# Shaping a minibinder against the ATP synthase epsilon chain

The binder covers a surface of the ATP synthase epsilon chain from Chloroflexota that is built mostly from β-strands, with a hydrophobic middle and acidic side chains around the rim. It is a 66-residue minibinder that lays two helices across this face.

Target sequence: MMKLLDVEIVTAEKTIFSGKASLIQIPGIEGELGILPSHAPIITELNSGEVLIKNKEEVLSLVLSGGFVEVLNDRVTILADAAERTNEIDIEKAKEAIQKAEEIVDSQGSDIDIQKALFVIRASKAKLRVANRRRSSRSINN

Starting binder: NREALKKYIALLERMLAHAQGAIREAQDRVRRGIDVEENRRFVRTLKALRSRIQEYIAASRRELAQ

All structures and outcomes here are computer predictions, and none has been measured. Each mutant is built from and compared with the current lead, the best design up to that point.

## The face around target Val10 and Leu79

What does Y8E+R52G do to the starting design?

Predicted binding is sharply reduced, and the mutant has no reliable pose. Binder Tyr8 normally rests on target Val10, Thr11, Ala12 and Leu79, while binder Arg52 lies against target Phe68 and forms a salt bridge with Glu45. One swap brings charge to a largely nonpolar patch and the other removes a side chain, so either could be responsible.

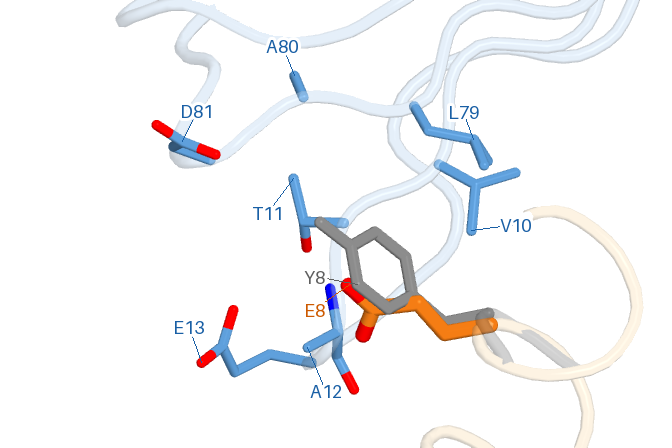
Y8E overlaid on the earlier pose near target Val10, Ala12 and Leu79, with the old side chain gray, the new one orange and target residues blue. Here and below, any dashes link polar atoms that lie close in one sampled model; a bond that most other predictions lack is treated as absent in the text.

How does L11M+L12R fare?

It is predicted to be very damaging, leaving the binder's placement uncertain. In the lead, binder Leu11 covers target Val10, Thr77 and Leu79, and binder Leu12 meets Phe68 and Leu79. Burying arginine there seems costlier than burying methionine, but the swaps are not tested apart.

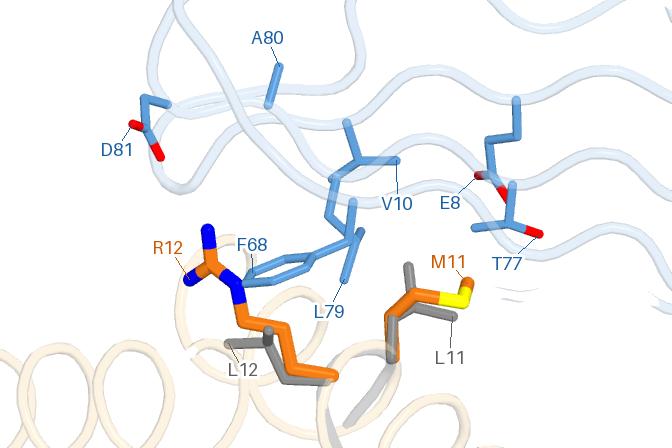
L11M+L12R overlaid on the earlier pose beside target Val10, Phe68 and Leu79.

And L11W on its own?

Predicted binding is again greatly reduced, with no dependable pose. Tryptophan is hydrophobic too, so the likely trouble is fitting its rigid double ring where leucine meets target Val10, Thr77 and Leu79.

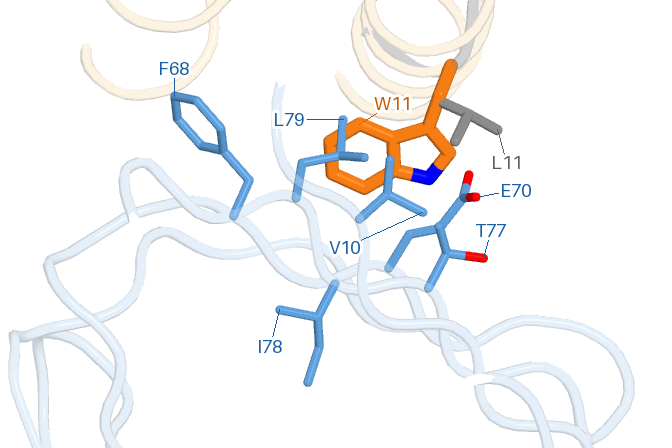
L11W overlaid on the earlier pose near target Val10, Thr77 and Leu79.

## The second helix and the area around target Phe68

What comes of F42H?

This swap is predicted to be highly advantageous, and the mutant becomes the current lead. Neither phenylalanine nor histidine at binder position 42 keeps a steady contact with the target, so the contacts do not explain the gain.

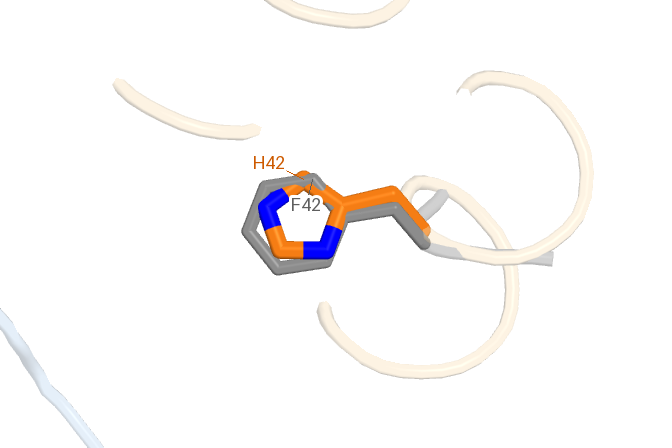
F42H, with no target residue close enough to be drawn.

What happens with N1H+L49F?

The pair is predicted to be severely damaging, and no trustworthy pose emerges. Binder Asn1 only grazes target Ala12 and Glu13, whereas binder Leu49 nestles against Ile43, Thr44, Glu45 and Phe68. Crowding by the new ring is plausible, though His1 cannot be excluded.

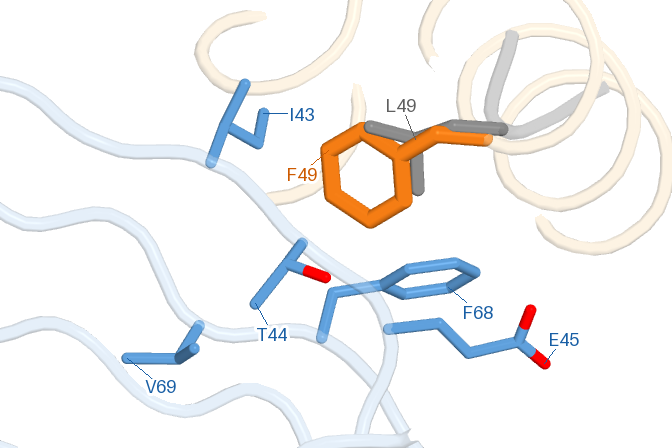
L49F overlaid on the earlier pose beside target Ile43, Thr44, Glu45 and Phe68.

Where does M15F+E63R leave the design?

Predicted binding is improved, and this mutant takes over as the current lead, retaining His42. Binder Phe15 keeps methionine's contacts with target Ile43, Glu70, Thr77 and Leu79 and also reaches Phe68 and Val69, suggesting that the flat ring fills this space better. Binder Arg63 forms a salt bridge with target Glu13, where the glutamate had no steady partner. Binder Tyr8 also gains a hydrogen bond to the backbone of target Ala80. Either swap, or both, may supply the benefit.

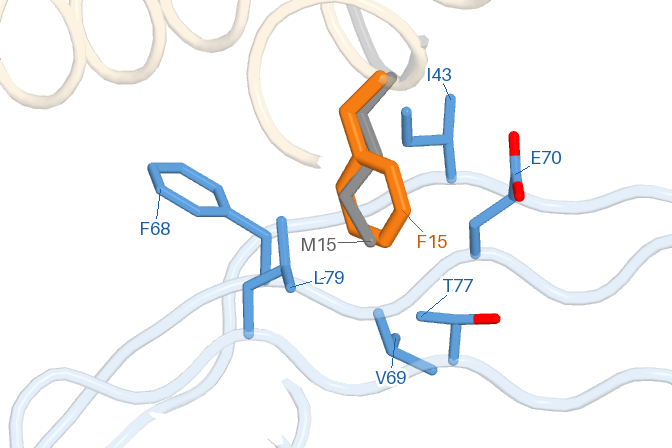
M15F among target Ile43, Phe68, Val69, Glu70, Thr77 and Leu79.

What is the effect of Y56T?

It is predicted to be tolerated, and the lead stays. Binder Tyr56 touches target Phe68 and hydrogen-bonds to Asp81. Threonine keeps only the Phe68 contact, so the bond to Asp81 appears dispensable.

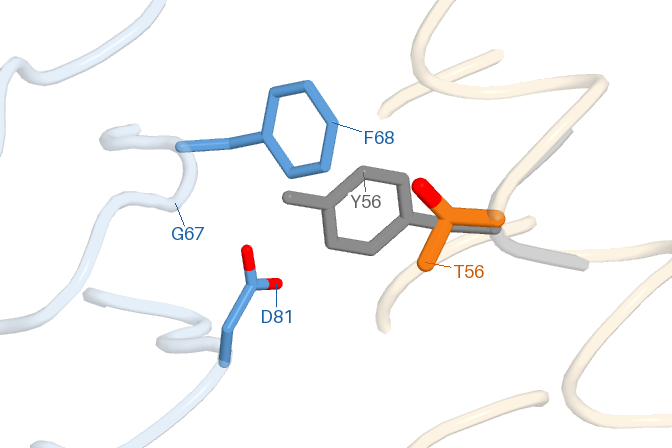
Y56T near target Gly67, Phe68 and Asp81.

How does the complex respond to Y8F+F15W?

Predicted binding is heavily reduced, without a credible pose. Binder position 8 loses the hydroxyl that could bond to target Ala80, and position 15 brings a larger ring to the space between target Ile43 and Leu79. Both remain aromatic, so aromatic character alone seems insufficient for at least one of these sites.

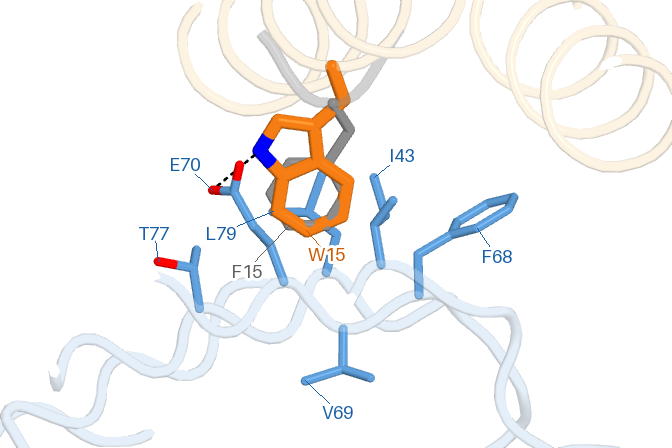
F15W near target Ile43, Phe68, Glu70 and Leu79.

## The acidic rim and neighboring contacts

What does Y56K bring?

Predicted binding is essentially unchanged, so the swap is not kept. Binder Lys56 still touches target Phe68 and makes a salt bridge with Asp81, while binder Tyr8 loses its bond to target Ala80. The new charge pairing yields no net gain.

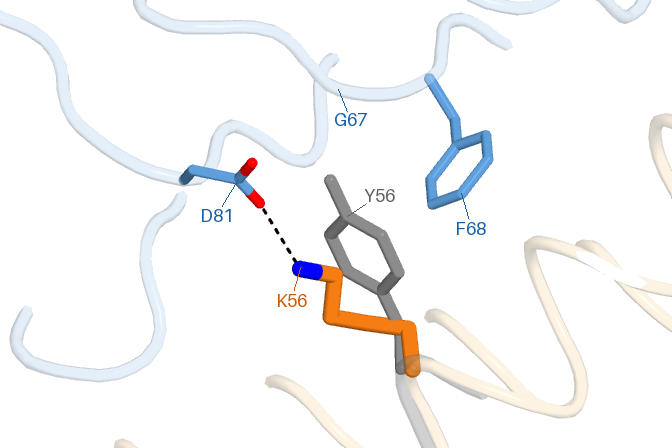
Y56K beside target Phe68 and Asp81.

What follows from R63H?

The swap is predicted to be tolerated, and Arg63 stays in the lead. Binder His63 gives up the salt bridge to target Glu13 and finds no steady replacement. This hints that the earlier gain owes more to binder Phe15, or to removing Glu63's negative charge, than to the bridge itself.

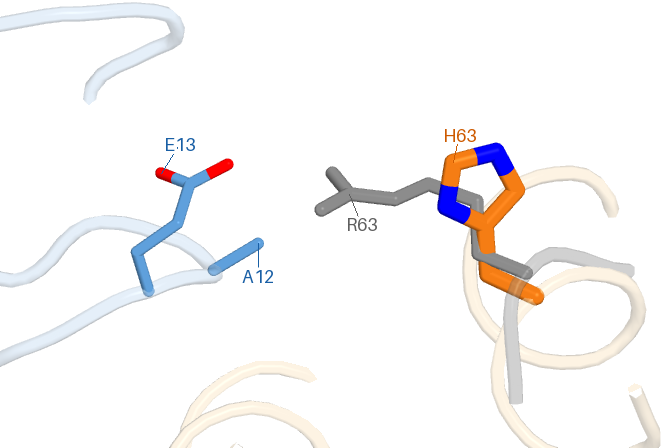
R63H near target Ala12 and Glu13.

How about K7F?

Predicted binding is about the same, and the lead holds. Binder Lys7 makes a salt bridge with target Glu8 and a hydrogen bond to Thr15. Phenylalanine leans on target Val10 instead, perhaps trading polar contacts for a nonpolar one of similar worth.

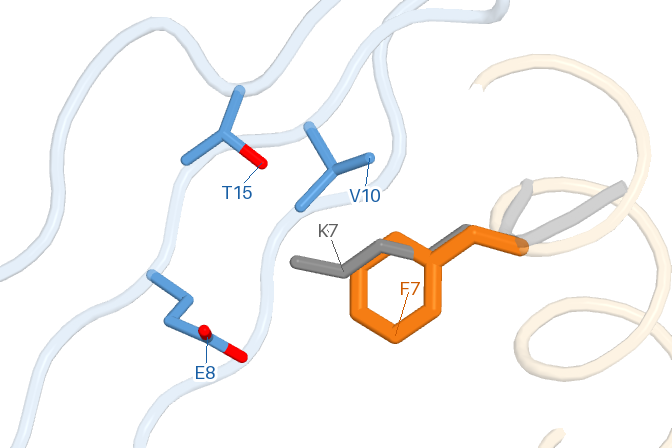
K7F beside target Glu8, Val10 and Thr15.

How does L11E+Y56W turn out?

Together they are predicted to be tolerated, and neither is carried forward. Binder Glu11 retains target Leu79 but loses Val10 and Thr77, and binder Arg14 loses its hydrogen bond to Thr77. Meanwhile binder Trp56 spreads over target Gly67, Phe68, Ala80 and Asp81 without tyrosine's hydrogen bond, and binder Tyr8 settles against Ala80. Gains may offset losses, or position 11 may simply accept charge more readily than bulk.

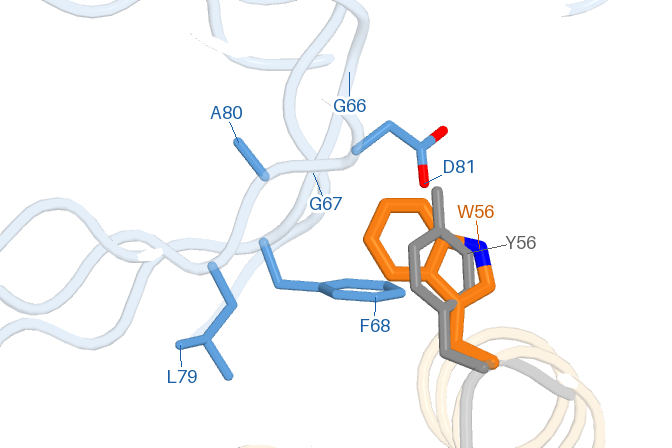
Y56W near target Gly67, Phe68, Ala80 and Asp81.

## The strands from target Val10 to Ile43

What results from Y8T+F15I?

This mutant is predicted to be very damaging, and its pose is unresolved. Both binder rings give way to smaller, β-branched side chains. These probably cover less of target Val10, Ile43 and Leu79 and suit a helix less well, though their shares cannot be separated.

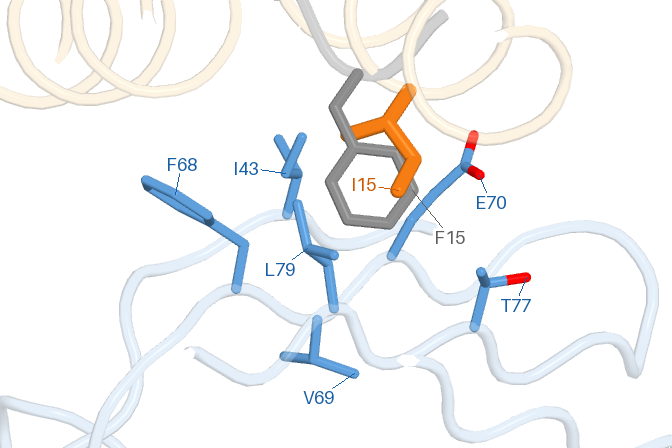
F15I near target Ile43, Phe68 and Leu79.

What does Y8V do alone?

Predicted binding is reduced. Binder Val8 still touches target Ala12 and Leu79 but loses Val10, Thr11 and the bond to Ala80. Its neighbors let go too: binder Ala4 leaves target Glu13, binder Leu5 loses its backbone hydrogen bond with Ala12, and binder Lys7 parts from Glu8. The tyrosine appears to seat this whole end of the first helix.

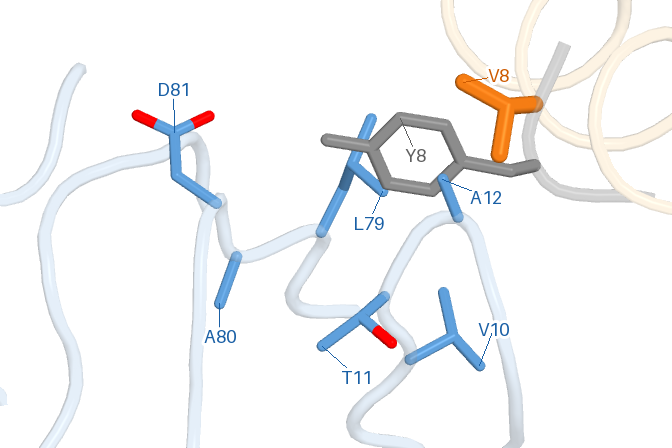
Y8V beside target Val10, Thr11, Ala12, Leu79 and Ala80.

How does K7Q+L49N compare with the lead?

It is predicted to be damaging. Binder Gln7 merely brushes target Glu8 and Thr15, binder Asn49 hardly reaches Ile43, Thr44, Glu45 and Phe68, and binder Leu12 loses Phe68. Since K7F sheds lysine's polar contacts without a predicted cost, polar Asn49 is the likelier cause, though it is not isolated.

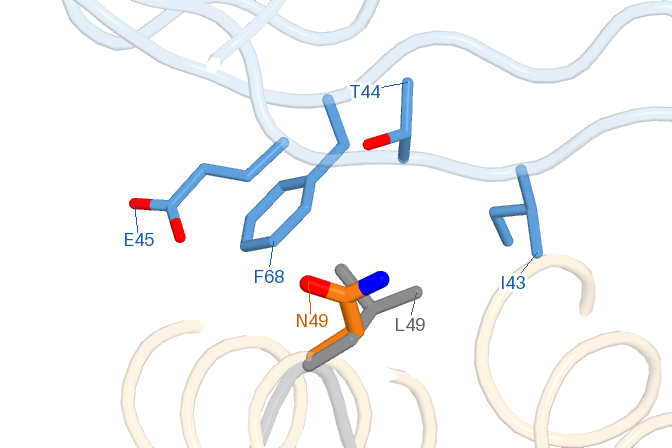
L49N near target Ile43, Thr44, Glu45 and Phe68.

What about H18S?

Predicted binding is effectively unchanged, and the lead remains. Binder Ser18 preserves histidine's hydrogen bond to target Glu70 but no longer rests on Ile43 or Glu70, and binder Arg52 lies less closely against target Glu45. A small polar group seems enough here.

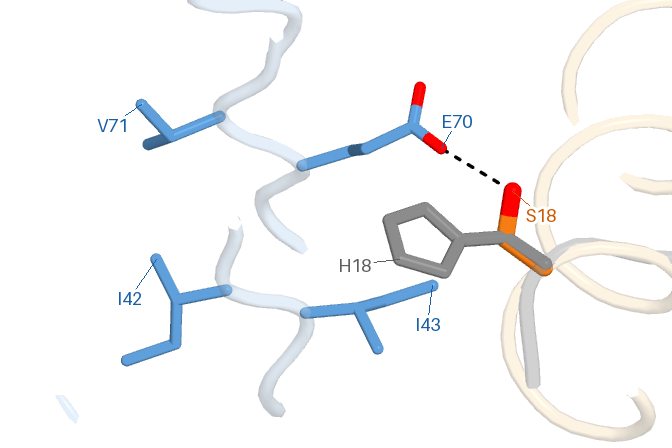
H18S near target Ile43 and Glu70.

What does F15Y+I53Q change?

Predicted binding is greatly reduced, although most contacts survive. Binder Tyr15 keeps phenylalanine's neighbors and adds a hydrogen bond to the backbone of target Thr77, and binder Gln53 still touches target Phe68. However, binder Tyr8 loses target Val10, and binder Arg14 loses its bond to Thr77. Burying new polar groups may cost more than the added bond repays, but the contacts explain the drop only in part.

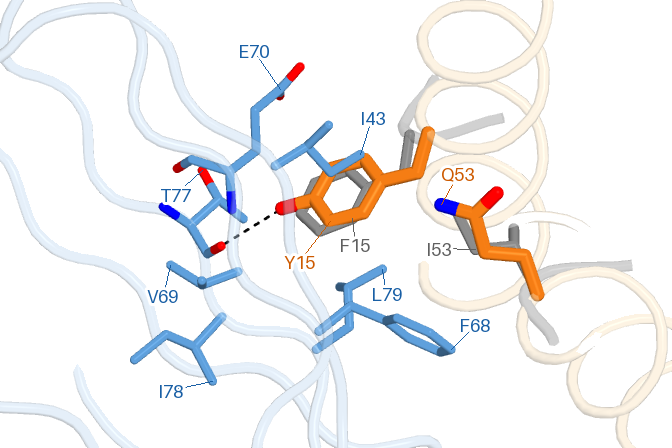
F15Y+I53Q with target Ile43, Phe68, Thr77 and Leu79.

What is the outcome of Y8N+F15R?

The swaps are predicted to be severely damaging, with no convincing pose. Asparagine is probably too short and polar to cover target Val10 and Leu79 as binder Tyr8 does, and binder Arg15 brings charge to a largely hydrophobic site, even with target Glu70 nearby. Either could contribute.

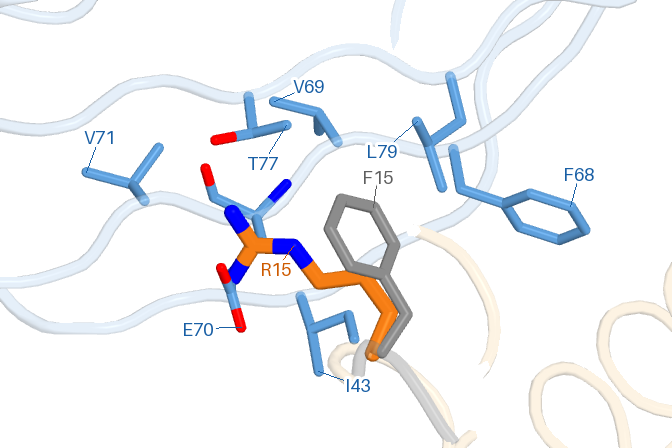
F15R overlaid on the earlier pose near target Ile43, Phe68, Glu70 and Leu79.

## The whole interface

The best design is the starting binder with F42H+M15F+E63R. Its predicted binding is greatly improved over the start, and its interface is modelled with confidence.

Final binder: NREALKKYIALLERFLAHAQGAIREAQDRVRRGIDVEENRRHVRTLKALRSRIQEYIAASRRRLAQ

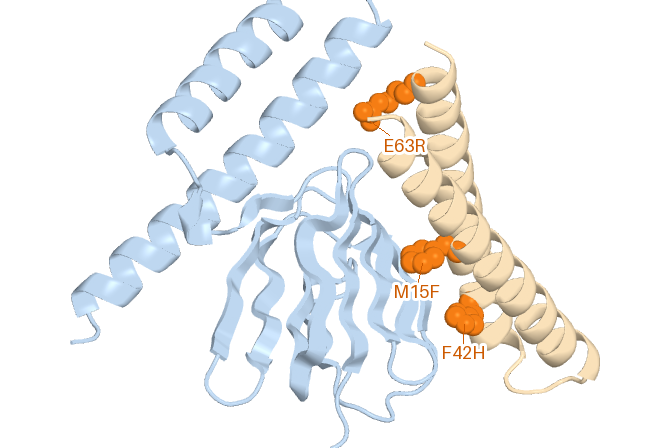
The final complex, with the target pale blue, the binder pale orange and side chains that differ from the start as orange spheres.

The predictions favor close-fitting cover of target Val10, Ile43, Phe68 and Leu79. On the binder, that means tyrosine at 8, with the clearest individual support, and phenylalanine at 15. Leucines at 12 and 49 and isoleucine at 53 are also best kept, although they are only changed in paired swaps. Leucine suits position 11, where glutamate is tolerated alongside Trp56. Histidine is strongly favored over phenylalanine at 42, for reasons the contacts leave open.

Around the rim, the predictions allow more freedom. Binder positions 7, 18, 56 and 63 accept varied side chains, and their individual salt bridges or hydrogen bonds need not add to predicted binding. Binder Arg14 and Arg52 pair with target Glu70 and Glu45, but neither is tested alone. The changes to avoid are tryptophan at 11, a small side chain at 8 and, on the evidence of paired swaps, extra bulk or polarity at 15 and 49 or arginine at 12.